The target is the PIN domain nuclease of a bacterial toxin-antitoxin system.

Target sequence: MRLLLDTHVALWVRVDAPELPDAFRQALLDPGNEPLVSTISLAEIAVKKAVGKLALDQDFRVGLGAVGLDELPFTGAHASALDVLPLLHRDPFDRMLVAQAIAEDLTFLTVDEQCLRYDVRRL

Starting nanobody, numbered sequentially along its chain: EVQLVESGGGVVQPGGSLRLSCVASRINFGLQDMAWYRQTPGNQRDWLATIPDNGITIYADSVKGRFTVSRDNAKNTVYLQMNSLRPEDTALYYCRDWWLDYWGQGTLVTVSS

The two are predicted to dock like this:
Amino acid sequence: MRLLLDTHVALWVRVDAPELPDAFRQALLDPGNEPLVSTISLAEIAVKKAVGKLALDQDFRVGLGAVGLDELPFTGAHASALDVLPLLHRDPFDRMLVAQAIAEDLTFLTVDEQCLRYDVRRL
Amino acid sequence: EVQLVESGGGVVQPGGSLRLSCVASRINFGLQDMAWYRQTPGNQRDWLATIPDNGITIYADSVKGRFTVSRDNAKNTVYLQMNSLRPEDTALYYCRDWWLDYWGQGTLVTVSS
């Protein structure tokens, strides 16, 4: 399965946080799965750092390969998927991630119940 | 810089309940993802729960079902409701801003007869 991690899950994996659910950890360890981080999550992290909301010691992007995460570019086709996405979630980054997951038929790893109100594939 | 102040600690009997508060001040952008930890002397801080700004609260297995985290964003406050307390819950309890890695000074909880 191609797994799209939301920004929280991606950070939890990157820093080995105890918050990472065991079901997600097992799915990420399965060599049959392909874990992906959207470039939207990279942008969200950069925005948080720029406004002083995140103190991350390392460049988040540089360490992705070491923890088995690959980047997935956010495209114009993914942006177009937002046109039909119902307004169930107010966070624009989360809405872009959901739209990307639906457009690419990805399994979306999130603990955000607002994101799970969408018709998106999940574990 | 953000300041976190925990309060509500005290002495309770086994089986009792206690509610802790964590008030954040000097925040320019509101309350973010907040977490509760506890520490006994000579040990590392144990993670208990995290309440995201948006999403489901996540609990460590050791406290699931007994502890409940809630937040009041208008007051920049996070709460830890502790029920069915046991002597092994005796610890210094900290709140943390997860994104900024800021910690409070802690509030002491003692569970004893």
């Amino acid at each position: 399965m191609r797994l799209l991690l939301d920004t929280h899950v991606a950070l939890w994996v990157r820093v080995d946080a105890p918050e990472l659910p065991d079901a997600f950890r097992q799915a990420l360890l399965d060599p049959g799965n392909e874990p992906l981080v959207s470039t939207i999550s990279l942008a969200e992290i950069a925005v948080k750092k720029a406004v002083g909301k995140l103190a991350l010691d390392q460049d988040f992007r540089v360490g992705l390969g070491a923890v088995g995460l690959d980047e997935l570019p956010f495209t114009g086709a993914h942006a177009s998927a937002l046109d039909v996405l119902p307004l169930l979630h107010r966070d624009p980054f989360d809405r872009m991630l959901v739209a990307q997951a639906i457009a690419e038929d990805l399994t979306f790893l999130t603990v955000d119940e607002q994101c799970l109100r969408y018709d998106v594939r999940r574990l | 810089e953000v300041q976190l102040v925990e309060s509500g600690g005290g002495v309770v009997q086994p089986g009792g309940s206690l509610r802790l508060s964590c008030v954040a001040s000097r925040i320019n952008f509101g309350l973010q993802d907040m977490a509760w930890y506890r520490q006994t002397p000579g040990n590392q801080r144990d993670w208990l729960a995290t309440i995201p700004d948006n999403g489901i609260t996540i609990y460590a297995d050791s406290v699931k079902g007994r502890f409940t985290v809630s937040r009041d964003n208008a007051k920049n406050t996070v709460y830890l409701q502790m029920n069915s307390l046991r002597p092994e819950d005796t610890a210094l309890y900290y709140c943390r801003d997860w994104w900024l890695d800021y910690w409070g000074q802690g509030t002491l909880v003692t569970v004893s007869s």

All structures and effects on binding here are computed predictions, and none has been measured.

What does Gln32Met + Asp33Leu + Ile58Met do to the starting design, our first baseline? The mutant scores far below it. In the binder's CDR1, Gln32 hydrogen-bonds to the backbone of target Lys53 and Asp33 to target His8, while Ile58 in CDR2 rests against target Trp12. The mutant cannot be placed reliably, so its contacts are unknown. Exchanging two hydrogen-bonding side chains for greasy ones is a plausible cause.

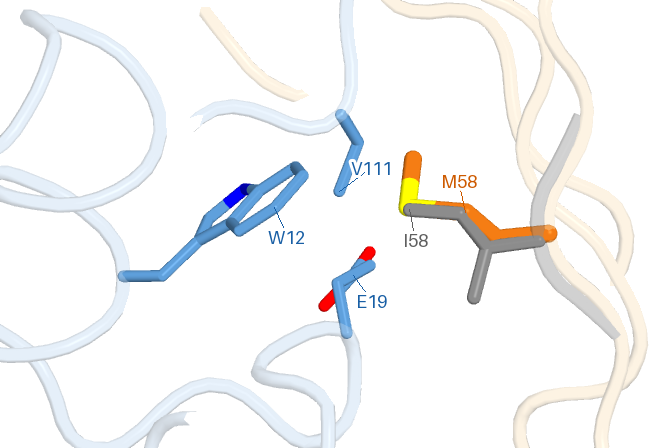
Ile58Met, overlaid on the baseline pose near target Trp12, Glu19 and Val111, with the old side chain gray, the new one orange and target residues blue. Only one of the repeated predictions is pictured each time, with dashes for its possible hydrogen bonds; the text counts only contacts that most of the models share.

How does Phe29Trp + Gly55Leu + Trp98His fare? By the model, it is less likely to bind. The binder's Phe29 lies against target Lys53, and its Gly55 only grazes the target. Trp98, in CDR3, covers target Trp12, Val15 and Glu19 and hydrogen-bonds to the last. Histidine can also donate a hydrogen bond but offers much less nonpolar surface, which may matter, though no dependable pose emerges to confirm it.

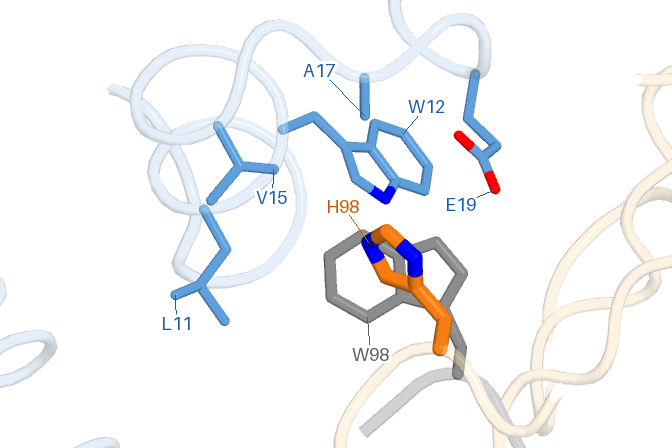
Trp98His beside target Leu11, Trp12, Val15, Ala17 and Glu19.

What about Thr50Asn + Trp98Tyr? This pair is far inferior by the score. Both original residues, Thr50 in CDR2 and Trp98, touch and hydrogen-bond to target Glu19. Their replacements still carry donors, but at different distances and angles. The binding mode becomes uncertain, perhaps because both partners of that glutamate change at once.

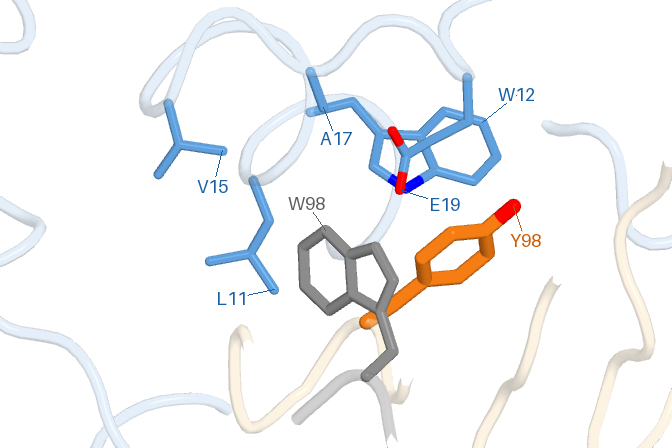
Trp98Tyr with target Trp12, Val15, Glu19 and their neighbors.

Where does Phe29Trp + Leu100Ile land? It lands far below the baseline in score. The binder's Phe29 and its CDR3 residue Leu100 both lean on target Lys53, and Leu100 also meets target Leu54. Tryptophan adds bulk, and isoleucine moves the branch closer to the backbone. Either could spoil the fit against this loop, but the model settles on no arrangement that would tell us.

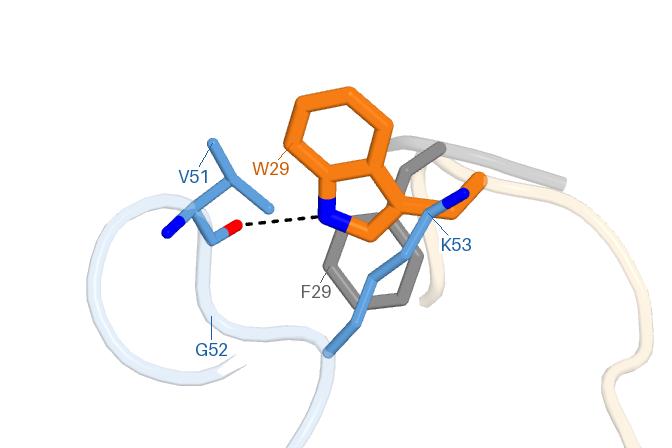
Phe29Trp near target Val51, Gly52 and Lys53.

What happens with Gly55Leu + Trp98Gln + Leu100Ala? The mutant is much less likely to bind, by the model, and has no trustworthy pose. Glutamine removes the ring that covers target Trp12 and Val15, and alanine is probably too short to reach target Lys53 and Leu54. Lost nonpolar contact in CDR3 is a reasonable explanation, although the added bulk at binder position 55 could contribute.

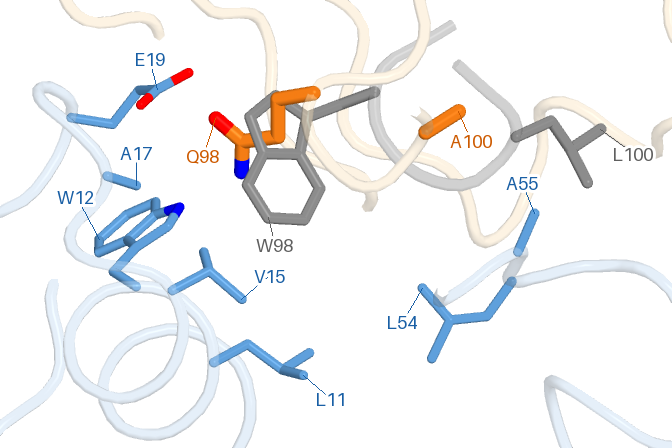
Trp98Gln and Leu100Ala among target residues including Trp12, Val15, Glu19, Leu54 and Ala55.

How does Phe29Tyr + Asn54Pro + Leu100Met compare? It scores above the baseline and takes its place, with all three edits carried forward. Tyr29 keeps an aromatic ring against target Lys53. In CDR2, Pro54 gives up the asparagine's hydrogen bond to target Asp112 and simply rests against it. Met100 retains target Lys53 and Leu54 and adds Ala55, suggesting that a flexible, unbranched chain follows this loop well. No one edit can be credited.

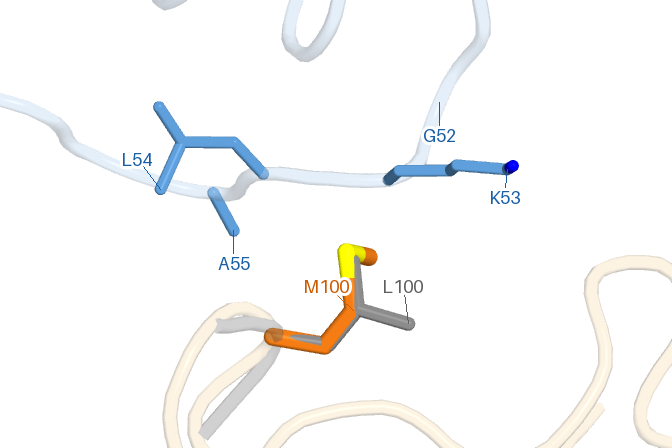
Leu100Met along target Gly52, Lys53, Leu54 and Ala55.

What follows from Tyr29Asp + Gly55Asp + Trp98Tyr? The score falls far below the new baseline, and the docking is unresolved. The binder loses its ring against target Lys53, and Trp98 shrinks beside target Trp12 and Val15. Asp55 also introduces a negative charge where glycine skims target Val111 and Asp112, so repulsion is possible.

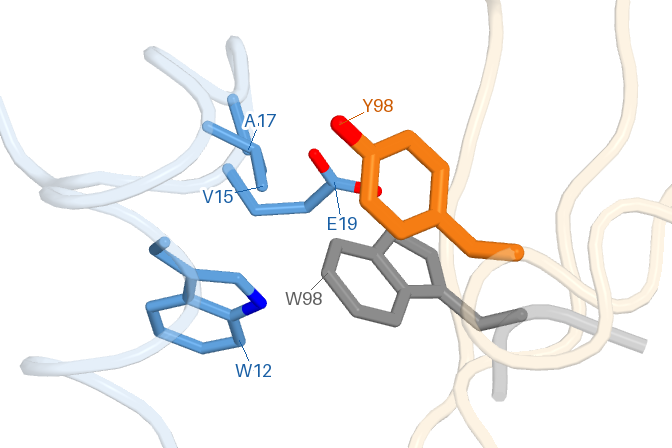
Trp98Tyr facing target Trp12, Val15, Ala17 and Glu19.

And Thr50Pro + Ile56Met + Trp98Tyr? By the score, this mutant is greatly inferior. Proline has no hydroxyl to replace the one Thr50 offers target Glu19, and Trp98, also bonded to that glutamate, changes too. Methionine replaces a CDR2 isoleucine that touches target Glu113. With no firm placement to inspect, disruption around Glu19 remains an inference.

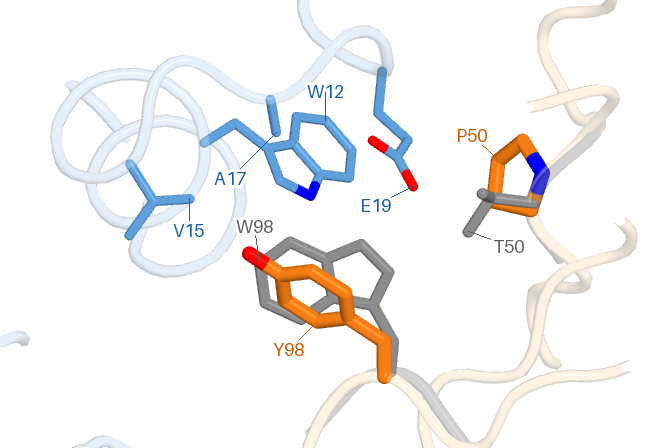
Trp98Tyr and Thr50Pro, superimposed on the baseline pose by target Trp12, Val15, Ala17 and Glu19.

What does the model make of Tyr29Val + Ile58Pro + Trp98Phe? It rates the mutant far less likely to bind and finds no convincing pose. Valine shortens the side chain facing target Lys53, and proline constrains the backbone where Ile58 meets target Trp12 and Val111. Phenylalanine cannot donate a hydrogen bond to target Glu19. Every mutant lacking Trp98 has lost ground, which suggests that the indole matters, although each carries other edits.

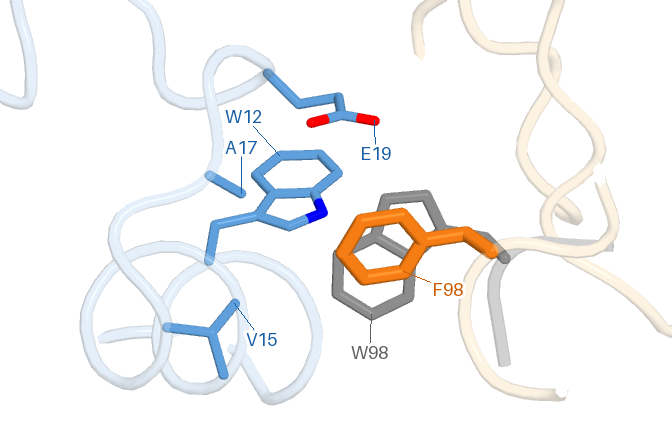
Trp98Phe, mapped onto the baseline pose next to target Trp12, Val15, Ala17 and Glu19.

What comes of Pro52Leu + Ile56Val, both in CDR2? The pair is far superior by the score and becomes the baseline. Pro52 hardly reaches target His8, whereas Leu52 nestles against both His8 and Trp12, plausibly covering exposed ring surfaces on that helix. Val56 meets nonpolar target Val111, where isoleucine touched charged Glu113. Elsewhere, the binder's Gln32 gains a hydrogen bond to target Lys48, and its Pro54 leaves target Asp112. The two edits are not tested apart, so they share the credit.

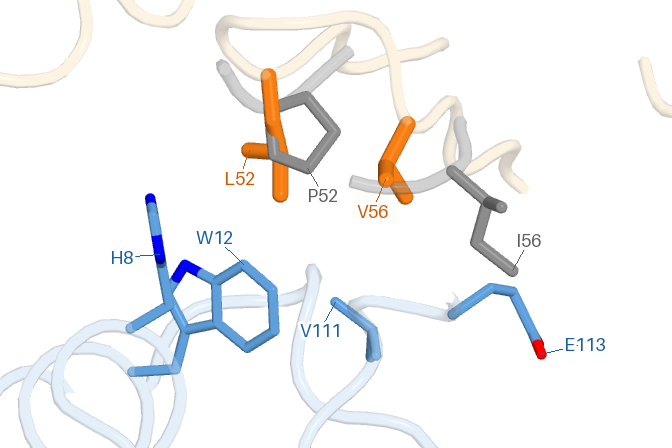
Pro52Leu and Ile56Val with target His8, Trp12, Val111 and Glu113.

How does Leu31Asp + Gln32Tyr + Thr57Leu perform? It scores far below the baseline. In CDR1, Asp31 forms a salt bridge with target Lys53, where leucine had no lasting contact. Tyr32 still touches that lysine but lacks the glutamine's hydrogen bonds to its backbone and to target Lys48. The binder's Tyr29 also loses Lys53, while position 57 makes no stable contact before or after. The salt bridge apparently cannot offset these losses.

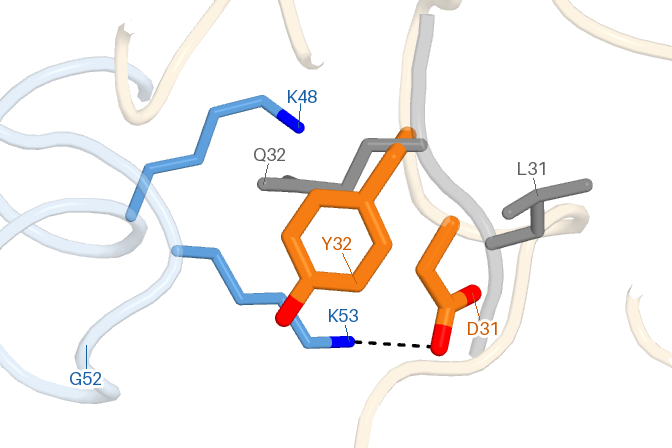
Gln32Tyr and Leu31Asp near target Lys48, Gly52 and Lys53.

What if the combination is Leu31Asp + Gln32Tyr + Ile58Val? Binding is again far less likely, by the model. Asp31 pairs with target Lys53, and Tyr32 lies against it without either of the glutamine's hydrogen bonds. The binder's Ile58 now sits against target Trp12 and Glu19, which valine, one carbon smaller, only brushes. That looser fit may add to the cost.

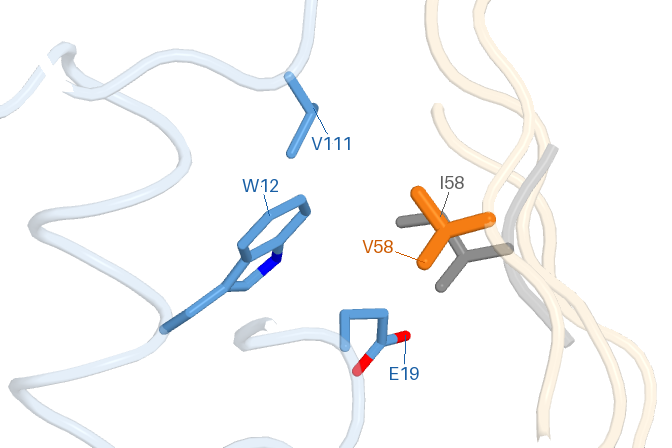
Ile58Val beside target Trp12, Glu19 and Val111.

What does Leu31Asp + Gln32Tyr do alone? The mutant is far inferior by the score, so this pair suffices for a large loss. Here Asp31 scarcely meets target Lys53, and Tyr32 has no persistent contact with the target. The salt bridge varies across these related mutants, but the missing Gln32 hydrogen bonds are common to all three, making them the likelier explanation.

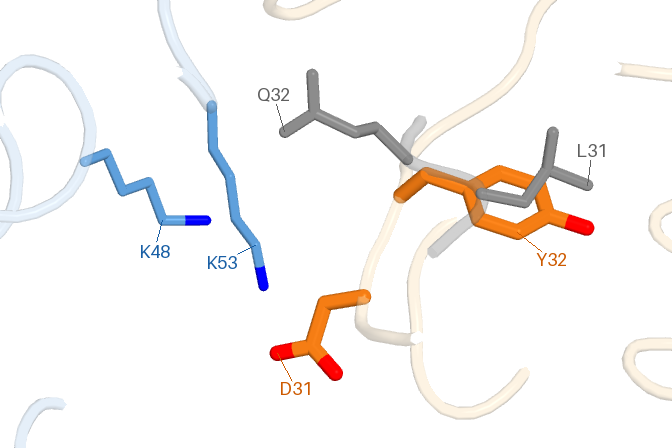
Gln32Tyr and Leu31Asp with target Lys48 and Lys53.

Where does Gln32Tyr + Pro54Asn stand? It scores below the baseline, though by less than the preceding three. Tyr32 leans on target Lys48, again without the glutamine's hydrogen bonds. Asn54 restores a bond to target Asp112, which proline no longer contacts. The binder's Gly30 backbone gains a bond to target Lys53 and its Trp98 reaches target Ala17, but Tyr29 loses Lys53 and Trp99 loses Lys48. The gains may cushion the loss of Gln32.

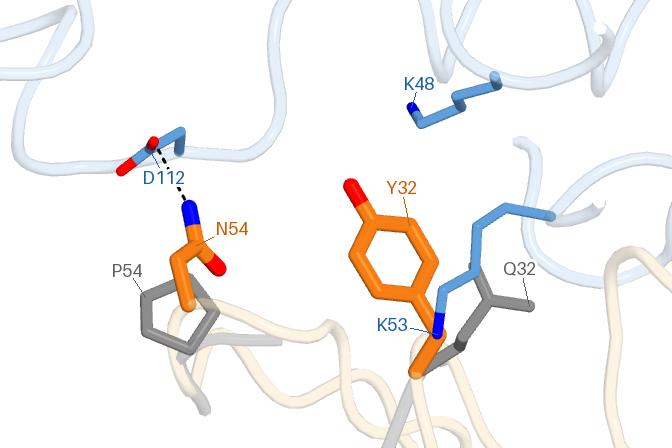
Gln32Tyr and Pro54Asn with target Lys48, Lys53 and Asp112.

What is the effect of Asp33Glu + Thr50Tyr + Met100Glu? The model judges binding much less likely and cannot position the nanobody with confidence. Glu33 lengthens the side chain bonded to target His8, and Tyr50 puts a large ring where a small hydroxyl meets target Glu19. Glu100 might attract target Lys53, but it also brings charge beside nonpolar Leu54 and Ala55. Any of these could be responsible.

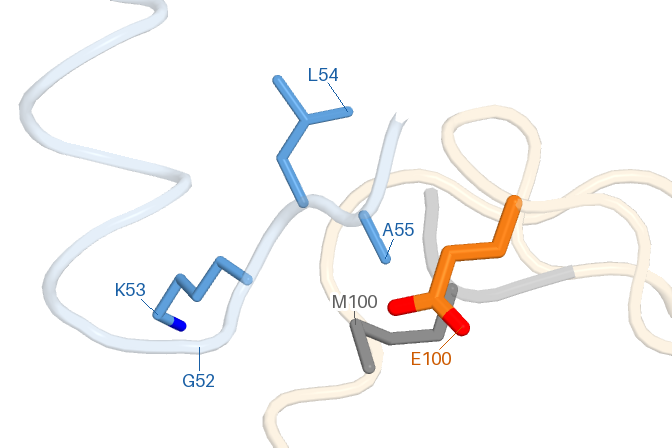
Met100Glu near target Gly52, Lys53, Leu54 and Ala55.

How about Thr50His + Leu52Val + Ile58Phe? This mutant scores far below the baseline, with no well-defined pose. Histidine and phenylalanine enlarge two CDR2 side chains that both touch target Glu19, and may crowd it. Valine shortens the one reaching target His8 and Trp12, possibly leaving a gap. Their separate effects are unknown.

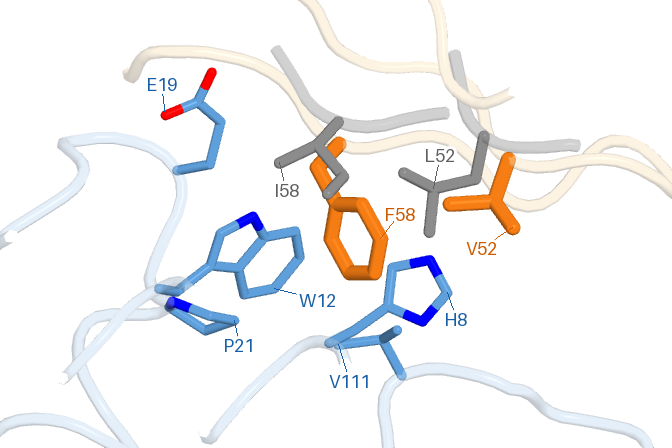
Ile58Phe and Leu52Val among target His8, Trp12, Glu19, Pro21 and Val111.

The best design overall therefore carries Phe29Tyr + Pro52Leu + Asn54Pro + Ile56Val + Leu100Met. It scores far above the start, with a moderately confident predicted interface.

Final sequence: EVQLVESGGGVVQPGGSLRLSCVASRINYGLQDMAWYRQTPGNQRDWLATILDPGVTIYADSVKGRFTVSRDNAKNTVYLQMNSLRPEDTALYYCRDWWMDYWGQGTLVTVSS

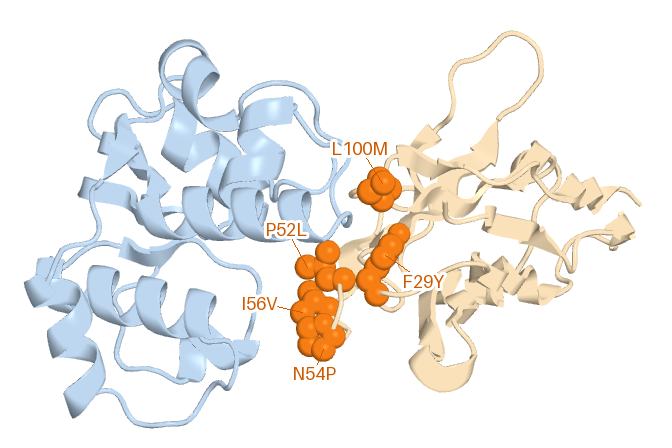
The final complex, with the target pale blue, the binder pale orange and side chains that differ from the start as orange spheres.

So what does this target want from a binder? The predictions favor nonpolar cover for its helix bearing His8, Leu11, Trp12 and Val15, supplied by the binder's Leu52, Ile58, Trp98 and Trp99, with Val56 against nearby target Val111. Along the target's Lys53 to Ala55 loop, they favor a ring such as Tyr29, a flexible chain such as Met100, and the backbone hydrogen bond from Trp99 to Ala55.

They also favor polar partners of the proper reach: binder Gln32 for target Lys48 and the Lys53 backbone, Asp33 for His8, and Thr50 and Trp98 for Glu19, which framework Trp47 also contacts. They disfavor tyrosine at binder position 32, even with a new salt bridge next door, as well as combinations that shrink Trp98, replace Thr50 or Asp33, or put tryptophan at 29. Because every mutant combines edits, these preferences are firmer for groups of residues than for any single position.